# Nanobody mutations at the surface of a bacterial cupin

The target was a bacterial (S)-ureidoglycine aminohydrolase cupin domain-containing protein, possibly a single domain of it.

Target sequence: MKQLKNVSNIPSSELDDWGAVPEPVSEQISQLRGLIINENPDGSEAGIWECTPGIWTRLVMDAEISTFMSGHALFHPDDGETIDIKAGDTVYFDNNSKGTWEVLETIRKAYLTYKRD

Starting nanobody, numbered sequentially: EVQLVESGGGLVQPGGSLRLSCAASGFKIGIFELSWVRQAPGKGLEWIGTISRSGNTDYNPSLKSLVTISRDNSKNTLYLQMNSLRAEDTATYYCAAERKYSDSGYYEPVDYWGQGTTVTVSS

In silico complex, binder last:
Amino acid sequence: MKQLKNVSNIPSSELDDWGAVPEPVSEQISQLRGLIINENPDGSEAGIWECTPGIWTRLVMDAEISTFMSGHALFHPDDGETIDIKAGDTVYFDNNSKGTWEVLETIRKAYLTYKRD
Amino acid sequence: EVQLVESGGGLVQPGGSLRLSCAASGFKIGIFELSWVRQAPGKGLEWIGTISRSGNTDYNPSLKSLVTISRDNSKNTLYLQMNSLRAEDTATYYCAAERKYSDSGYYEPVDYWGQGTTVTVSS
């Protein structure tokens, strides 16, 4: 039987501290917190991710599907139109996506990342 | 400054047990895969085991029954429990942290190593 996992009503203080974003652009340094719910041998990962206000560069090798539960941010892809992200939005990031996060209010998402060729 | 610092080494009698700690500073271990490695005097490095970000462990088969690796992300610390120690377990024990190129925004993989703590198993 496959294991069922449920995560609900988790306060930020119970998320793991993942530290500052690695490549901040703004003086206000975004901080990451998160919880890995499931991790598979093929490298796919599902979890909760939270990012505080700031501007920083994102480069992600894996593809990602994410639903944002709260907050407000703009994502400025290097090669496309800016996405205005609010609570309730679901965003797909193709593999090797690069762009700039502009986090206006702390965002929280449920995500799945997975490898694509 | 980024550091990994091992502690808990020392002299122990054969058959004894010992718990080593590896404390990280300057970074958060939560997104790192963590490992223990040892080096006996005059020998090469021997992998002991690895613990994934979510807590899954993989051990050197020859040591599996003697060791347990755990992590406490809230304390930014990795642990190695060793039981039924033998003279051949005398070594310097190192912790290492690896973060491969990933979706957390990092551009390059990182690989941090501690300075080691010495365990001597002797009567």
């Amino acid at each position: 039987m496959k294991q069922l996992k449920n995560v609900s009503n988790i306060p930020s203080s119970e998320l793991d501290d993942w530290g500052a974003v690695p490549e901040p652009v703004s003086e206000q340094i975004s901080q990451l917190r998160g919880l890995i719910i499931n991790e598979n041998p093929d490298g796919s990962e599902a979890g909760i991710w939270e990012c505080t206000p700031g501007i920083w560069t994102r480069l992600v090798m894996d593809a990602e599907i994410s639903t944002f539960m709260s907050g407000h941010a703009l994502f400025h892809p290097d090669d496309g139109e800016t996405i205005d992200i609010k609570a309730g939005d679901t965003v797909y990031f193709d593999n090797n996506s690069k762009g700039t996060w502009e986090v206006l209010e702390t965002i929280r998402k449920a995500y799945l990342t997975y490898k694509r060729d | 400054e980024v550091q990994l610092v091992e502690s808990g080494g020392g002299l122990v009698q054969p058959g004894g047990s010992l718990r080593l700690s590896c404390a990280a500073s300057g970074f958060k271990i939560g997104i790192f895969e963590l490992s223990w490695v040892r080096q006996a005097p005059g020998k090469g490095l021997e992998w002991i085991g690895t613990i994934s970000r979510s807590g899954n462990t993989d051990y050197n088969p020859s040591l599996k029954s003697l060791v347990t690796i755990s992590r406490d992300n809230s304390k930014n610390t990795l642990y190695l429990q060793m039981n039924s120690l033998r003279a051949e377990d005398t070594a310097t024990y190192y912790c290492a942290a690896e973060r491969k190129y990933s979706d957390s925004g990092y551009y390059e993989p990182v690989d941090y190593w501690g300075q080691g703590t010495t365990v001597t198993v002797s009567s």

Every structure and effect on binding here was computed, not measured.

## Positions in CDR1 and beyond

Round 1 paired G30F with R53M. Binder Gly30 had grazed target Trp18, while Arg53 in CDR2 had rested on target Ile36 and formed salt bridges with Glu39 and Glu45. Carrying both mutations, the binder was predicted to bind worse than the starting design, which remained the reference. It could not be placed reliably, so contacts offered no explanation.

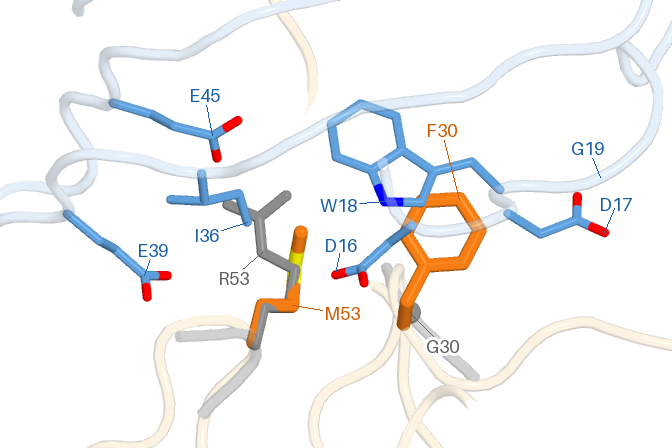
G30F and R53M overlaid on the earlier pose near target Trp18, Glu39 and Glu45, with old side chains gray, new ones orange and target residues blue. Throughout, dashed lines are the polar contacts of just the one model drawn; the text goes by what most predictions agree on, which may be fewer bonds.

Round 2 changed the same glycine beside target Trp18, with G30P alone. Our calculations indicated that it favored complex formation, making this the reference. Pro30 lay against target Asp16 and Trp18, binder Asn73 also leaned on that aspartate, and binder Arg53 gained a backbone hydrogen bond to target Glu39. Proline probably added contact surface while stiffening the loop.

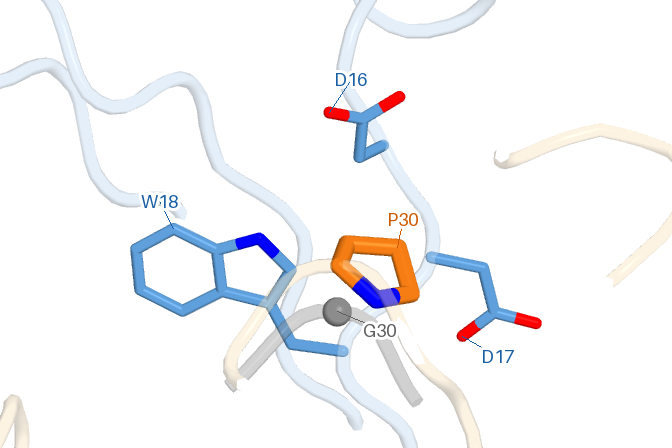
G30P beside target Asp16, Asp17 and Trp18.

Round 3 combined I31M, E33A and E108D. Binder Ile31 had contacted target Trp18; neither glutamate had a steady partner. The prediction was a regression from the reference. Met31 still met Trp18, but the binder shifted, costing its Arg53 the bonds to target Glu39 and its Asn73 the hydrogen bond to target Asp16. Any of the mutations might have altered loop shape.

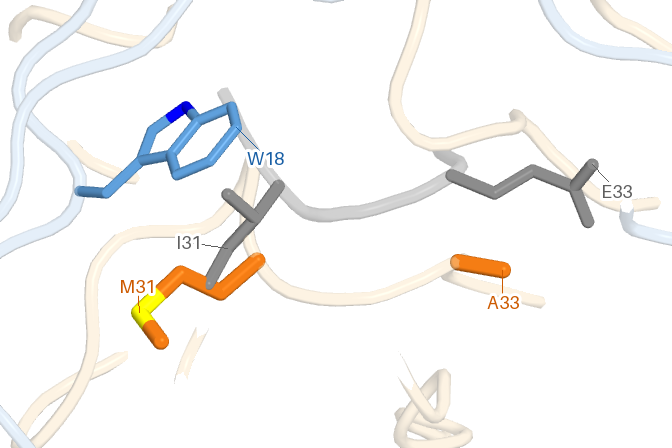
I31M and E33A with target Trp18.

Round 4 introduced K28H and P30R. Binder Lys28 had lain along target Asp17 and Trp18, forming a salt bridge with the former, and Pro30 had covered target Asp16 and Trp18. With this pair, the binder was expected to bind far worse than the reference. No dependable pose emerged. Losing lysine's charge or proline's rigidity could have contributed.

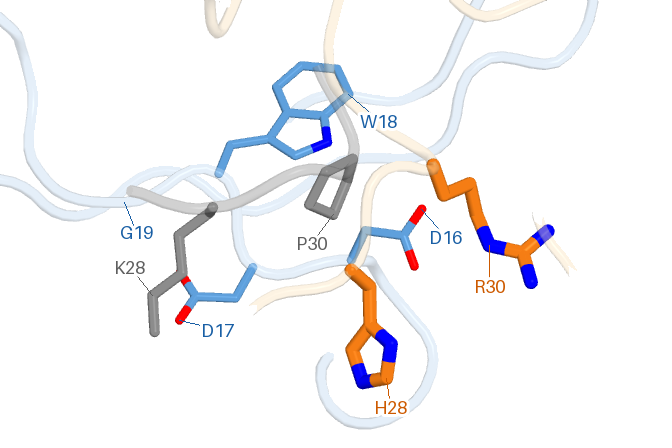
K28H and P30R near target Asp16, Asp17 and Trp18.

## Positions 54 and 101 and the surrounding loops

Round 5 tested S54R and Y101R. Binder Ser54 had hydrogen-bonded to target Glu39 through both backbone and side chain, and Tyr101 in CDR3 had contacted target Met61. Calculations indicated that the pair disfavored complex formation relative to the reference. In a shifted pose, Arg54 hydrogen-bonded to the backbone of target Ile37 and Arg101 paired with target Asp62, but they also approached target Lys5 and Lys115, respectively. Repulsion and lost hydrogen bonds to Glu39 plausibly outweighed the gains.

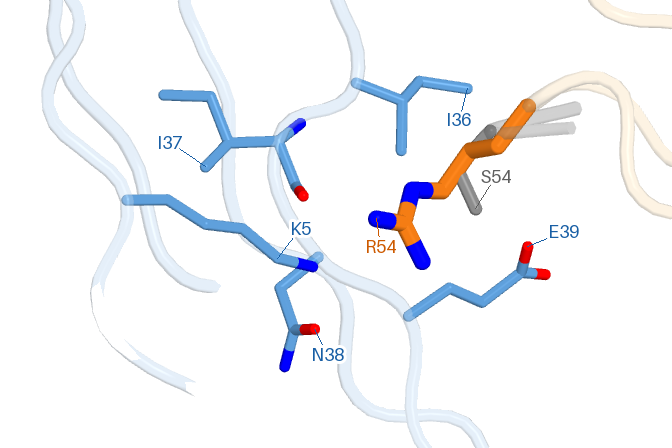
S54R among target Lys5, Ile36, Ile37 and Glu39.

Round 6 brought P30L, Y101M and Y107L. Binder Pro30 had touched target Asp16 and Trp18, Tyr101 target Met61, and Tyr107 target Glu23 and Leu59, hydrogen-bonding to the latter's backbone. The computed result was a large regression from the reference. The binder's position was uncertain, though replacing three rings with flexible chains may have loosened the fit.

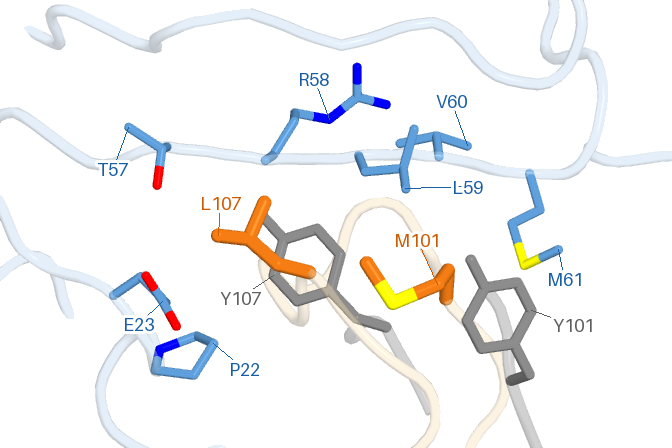
Y101M and Y107L near target Glu23, Leu59 and Met61.

Round 7 joined S54W, Y101F and S102R. The original residues had, respectively, hydrogen-bonded to target Glu39, leaned on Met61 and brushed Val60. Carrying these, the binder was predicted to bind far worse than the reference. No trustworthy pose explained why; bulky replacements for two small serines may have been hard to accommodate.

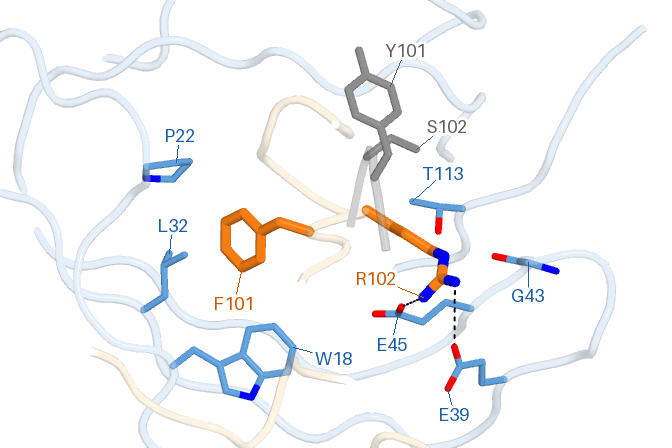
Y101F and S102R with target Trp18, Glu39 and Glu45.

## Position 104 and other loop sites

Round 8 made I31R and S104T, at two binder positions that had both contacted target Trp18. Our calculations indicated that the pair favored complex formation, and both joined Pro30 in the reference. Arg31 kept the Trp18 contact and added a salt bridge to target Glu45. Thr104 settled against target Pro22 and Trp56, with a backbone-to-backbone hydrogen bond to Leu59. Either mutation could explain the gain; arginine can lie along an aromatic ring while its tip reaches an acid.

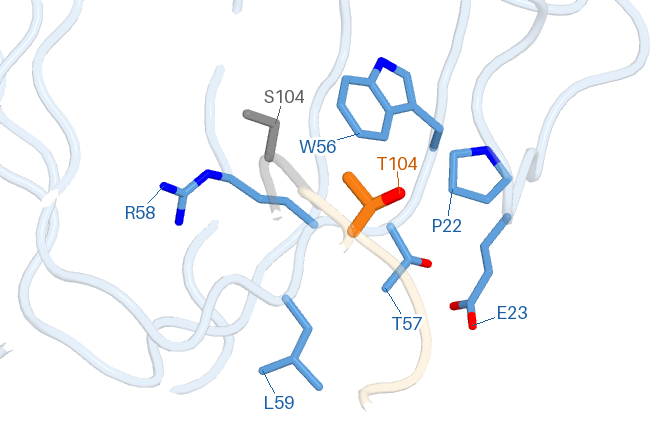
S104T near target Pro22, Trp56 and Leu59, with the old binder overlaid on the new pose.

Round 9 combined S52H, R53I and T104F. Binder Ser52 had skimmed target Glu39, Arg53 had held target Ile36, Glu39 and Glu45, and Thr104 had the contacts just described. The prediction showed essentially no change, and the reference stayed. His52 and Phe104 made only faint contact, while Ile53 rested on Ile36 and Glu39. The contacts did not explain why losing two salt bridges was tolerated.

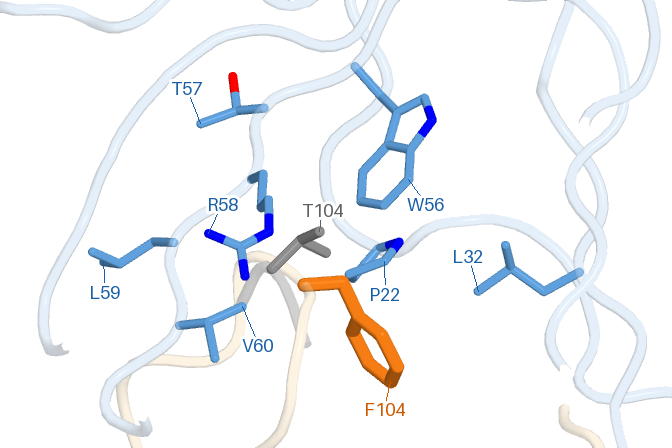
T104F beside target Pro22, Trp56, Leu59 and Val60.

Round 10 tried D111N, at a CDR3 aspartate without a steady target partner. With it, the binder was expected to bind like the reference, which was retained. Asn111 found no partner either, suggesting that this charge mattered little.

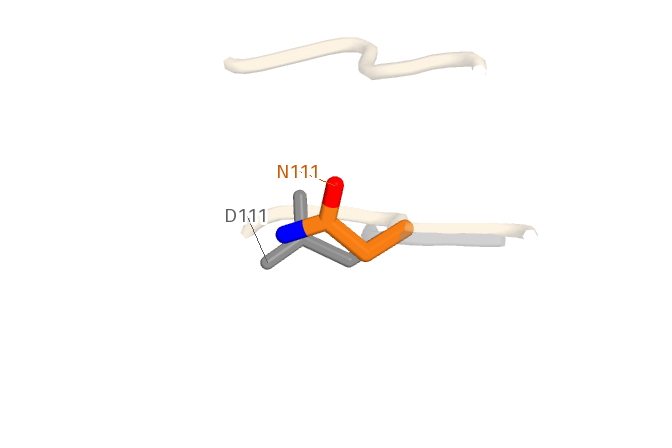
D111N, with no target residue close enough to draw.

## Position 53 and CDR3

Round 11 introduced R53N, Y101Q and Y107F. Binder Arg53 had bridged target Glu39 and Glu45; both tyrosines had contacted target Met61, and Tyr101 also Asp62. Calculations indicated that the set strongly disfavored complex formation relative to the reference. Asn53 kept only target Ile36, Gln101 grazed target Gly43 and Glu45, and Phe107 met target Leu59. Lost charge pairing and aromatic contact may have acted together.

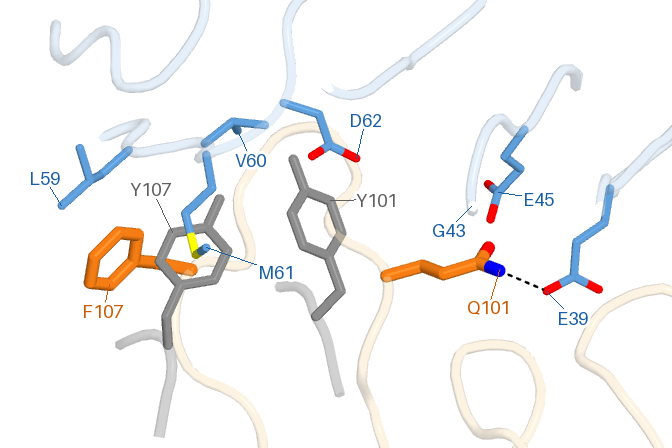
Y101Q and Y107F near target Glu45, Leu59 and Met61.

Round 12 repeated R53N and Y107F alongside T104K, whose threonine had touched target Pro22, Trp56 and Leu59. The modelled outcome was a large regression from the reference. The binder shifted, and its Lys104 formed a salt bridge with target Glu45 and a hydrogen bond with Thr113. Asn53 again held only target Ile36, and Phe107 scarcely reached Leu59. The new bonds apparently could not offset the losses.

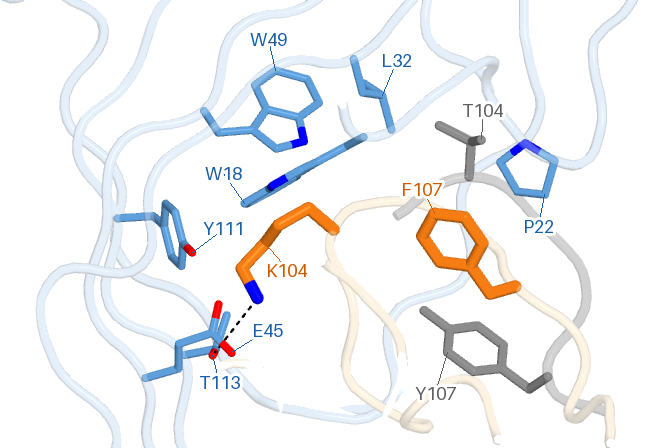
T104K and Y107F with target Trp18, Glu45, Tyr111 and Thr113, the old binder overlaid on the new pose.

Round 13 isolated R53H, replacing the arginine that had spanned target Ile36, Glu39 and Glu45. Carrying it, the binder was predicted to bind far worse than the reference. His53 touched Ile36 and hydrogen-bonded to Glu39, but made neither salt bridge. Binder Ser54 lost its backbone bond to target Glu39, and binder Asn73 let go of target Asp16. A short, mostly neutral ring probably fitted poorly, although the isoleucine in round 9 cautioned against blaming charge alone.

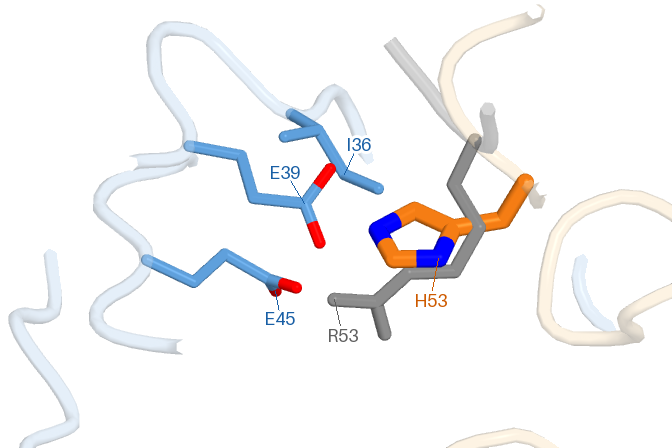
R53H among target Ile36, Glu39 and Glu45.

Round 14 combined K28Y, R53T and S102W. Binder Lys28 had paired with target Asp17 and Arg53 with target Glu39 and Glu45, while Ser102 had brushed target Leu59. Our calculations indicated that the trio strongly disfavored complex formation compared with the reference. Without a reliable pose, lost positive charge and added bulk remained only possible causes.

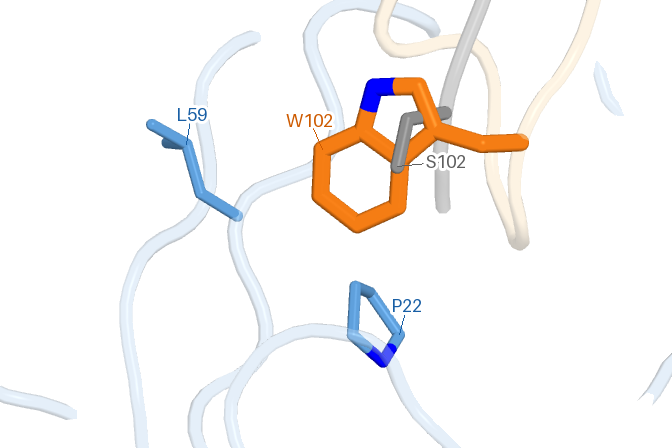
S102W overlaid on the earlier pose near target Pro22 and Leu59.

## The middle of CDR3

Round 15 made D103G, G105D and E108G. Binder Asp103 had lightly touched target Trp49 and Arg58 through Val60, Gly105 had skimmed target Pro22 and Leu59, and Glu108 had lacked a steady partner. The prediction was an improvement, and all three entered the reference. In a shifted pose, Asp105 nestled against target Leu32, Trp49 and Trp56, hydrogen-bonding to Trp49, while both new glycines made slight contact. Binder Tyr101 gained a hydrogen bond to the backbone of target Pro41, and binder Arg31 traded its salt bridge for contact with target Ile36. Binder Ser54 and Asn73 each lost a hydrogen bond. The glycines may have let CDR3 rearrange, but no mutation was tested alone.

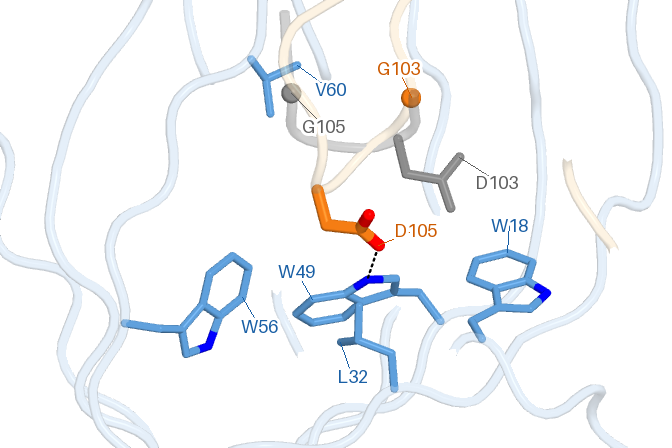
D103G and G105D near target Leu32, Trp49 and Trp56, with the old binder overlaid on the new pose.

Round 16 tested Y107E. Binder Tyr107 had lain along target Leu59, Val60 and Met61, pairing backbones with Leu59 and Met61 and hydrogen-bonding to Asn96. With glutamate there, the binder was expected to bind like the reference, which stayed unchanged. Glu107 retained contact with Leu59 and Met61; why losing the hydrogen bonds cost so little was unclear.

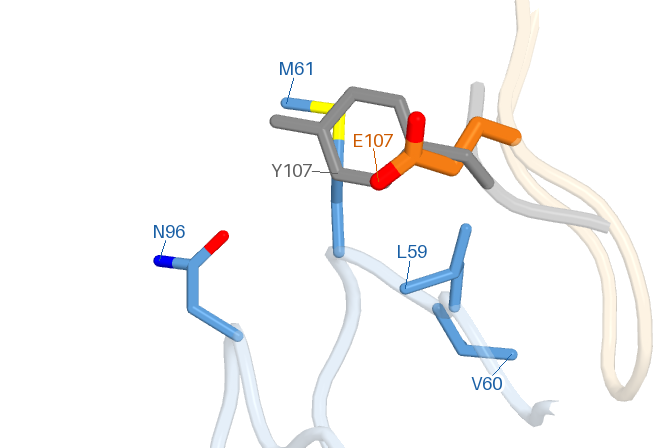
Y107E beside target Leu59, Val60, Met61 and Asn96.

## The whole interface

The best design came from round 15 and carried G30P, I31R, D103G, S104T, G105D and E108G. It was predicted to bind far better than the start, with moderate confidence in its interface.

Final sequence: EVQLVESGGGLVQPGGSLRLSCAASGFKIPRFELSWVRQAPGKGLEWIGTISRSGNTDYNPSLKSLVTISRDNSKNTLYLQMNSLRAEDTATYYCAAERKYSGTDYYGPVDYWGQGTTVTVSS

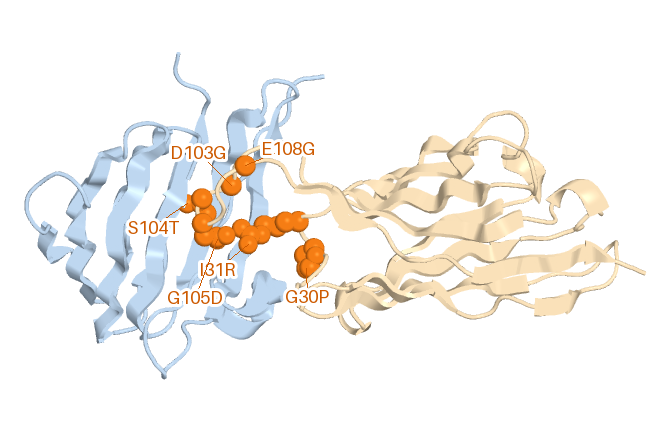
The final complex, with the target pale blue, the binder pale orange and side chains that differ from the start as orange spheres.

The predictions favored long, positive binder side chains at 28, 31 and 53: Lys28 at target Asp17 and Trp18, Arg31 across target Trp18 and Ile36, and Arg53 at target Ile36, Glu39 and Glu45. Rigid proline at binder position 30 was the only individually isolated gain.

In CDR3, they favored small polar residues alongside glycines: Ser102 bonding to the backbone of target Met61 and Asp62, Thr104 to target Glu64 and Lys109, and Asp105 to target Trp49. Binder Tyr101 lay along target Pro41 through Gly43 and Tyr107 along target Leu59 through Met61, though glutamate was tolerated at 107.

They disfavored histidine at binder position 53 and most combinations removing that arginine. Combinations that replaced binder Lys28, Pro30 or Tyr101, or put bulky side chains at 54 or 102, were also predicted to weaken binding.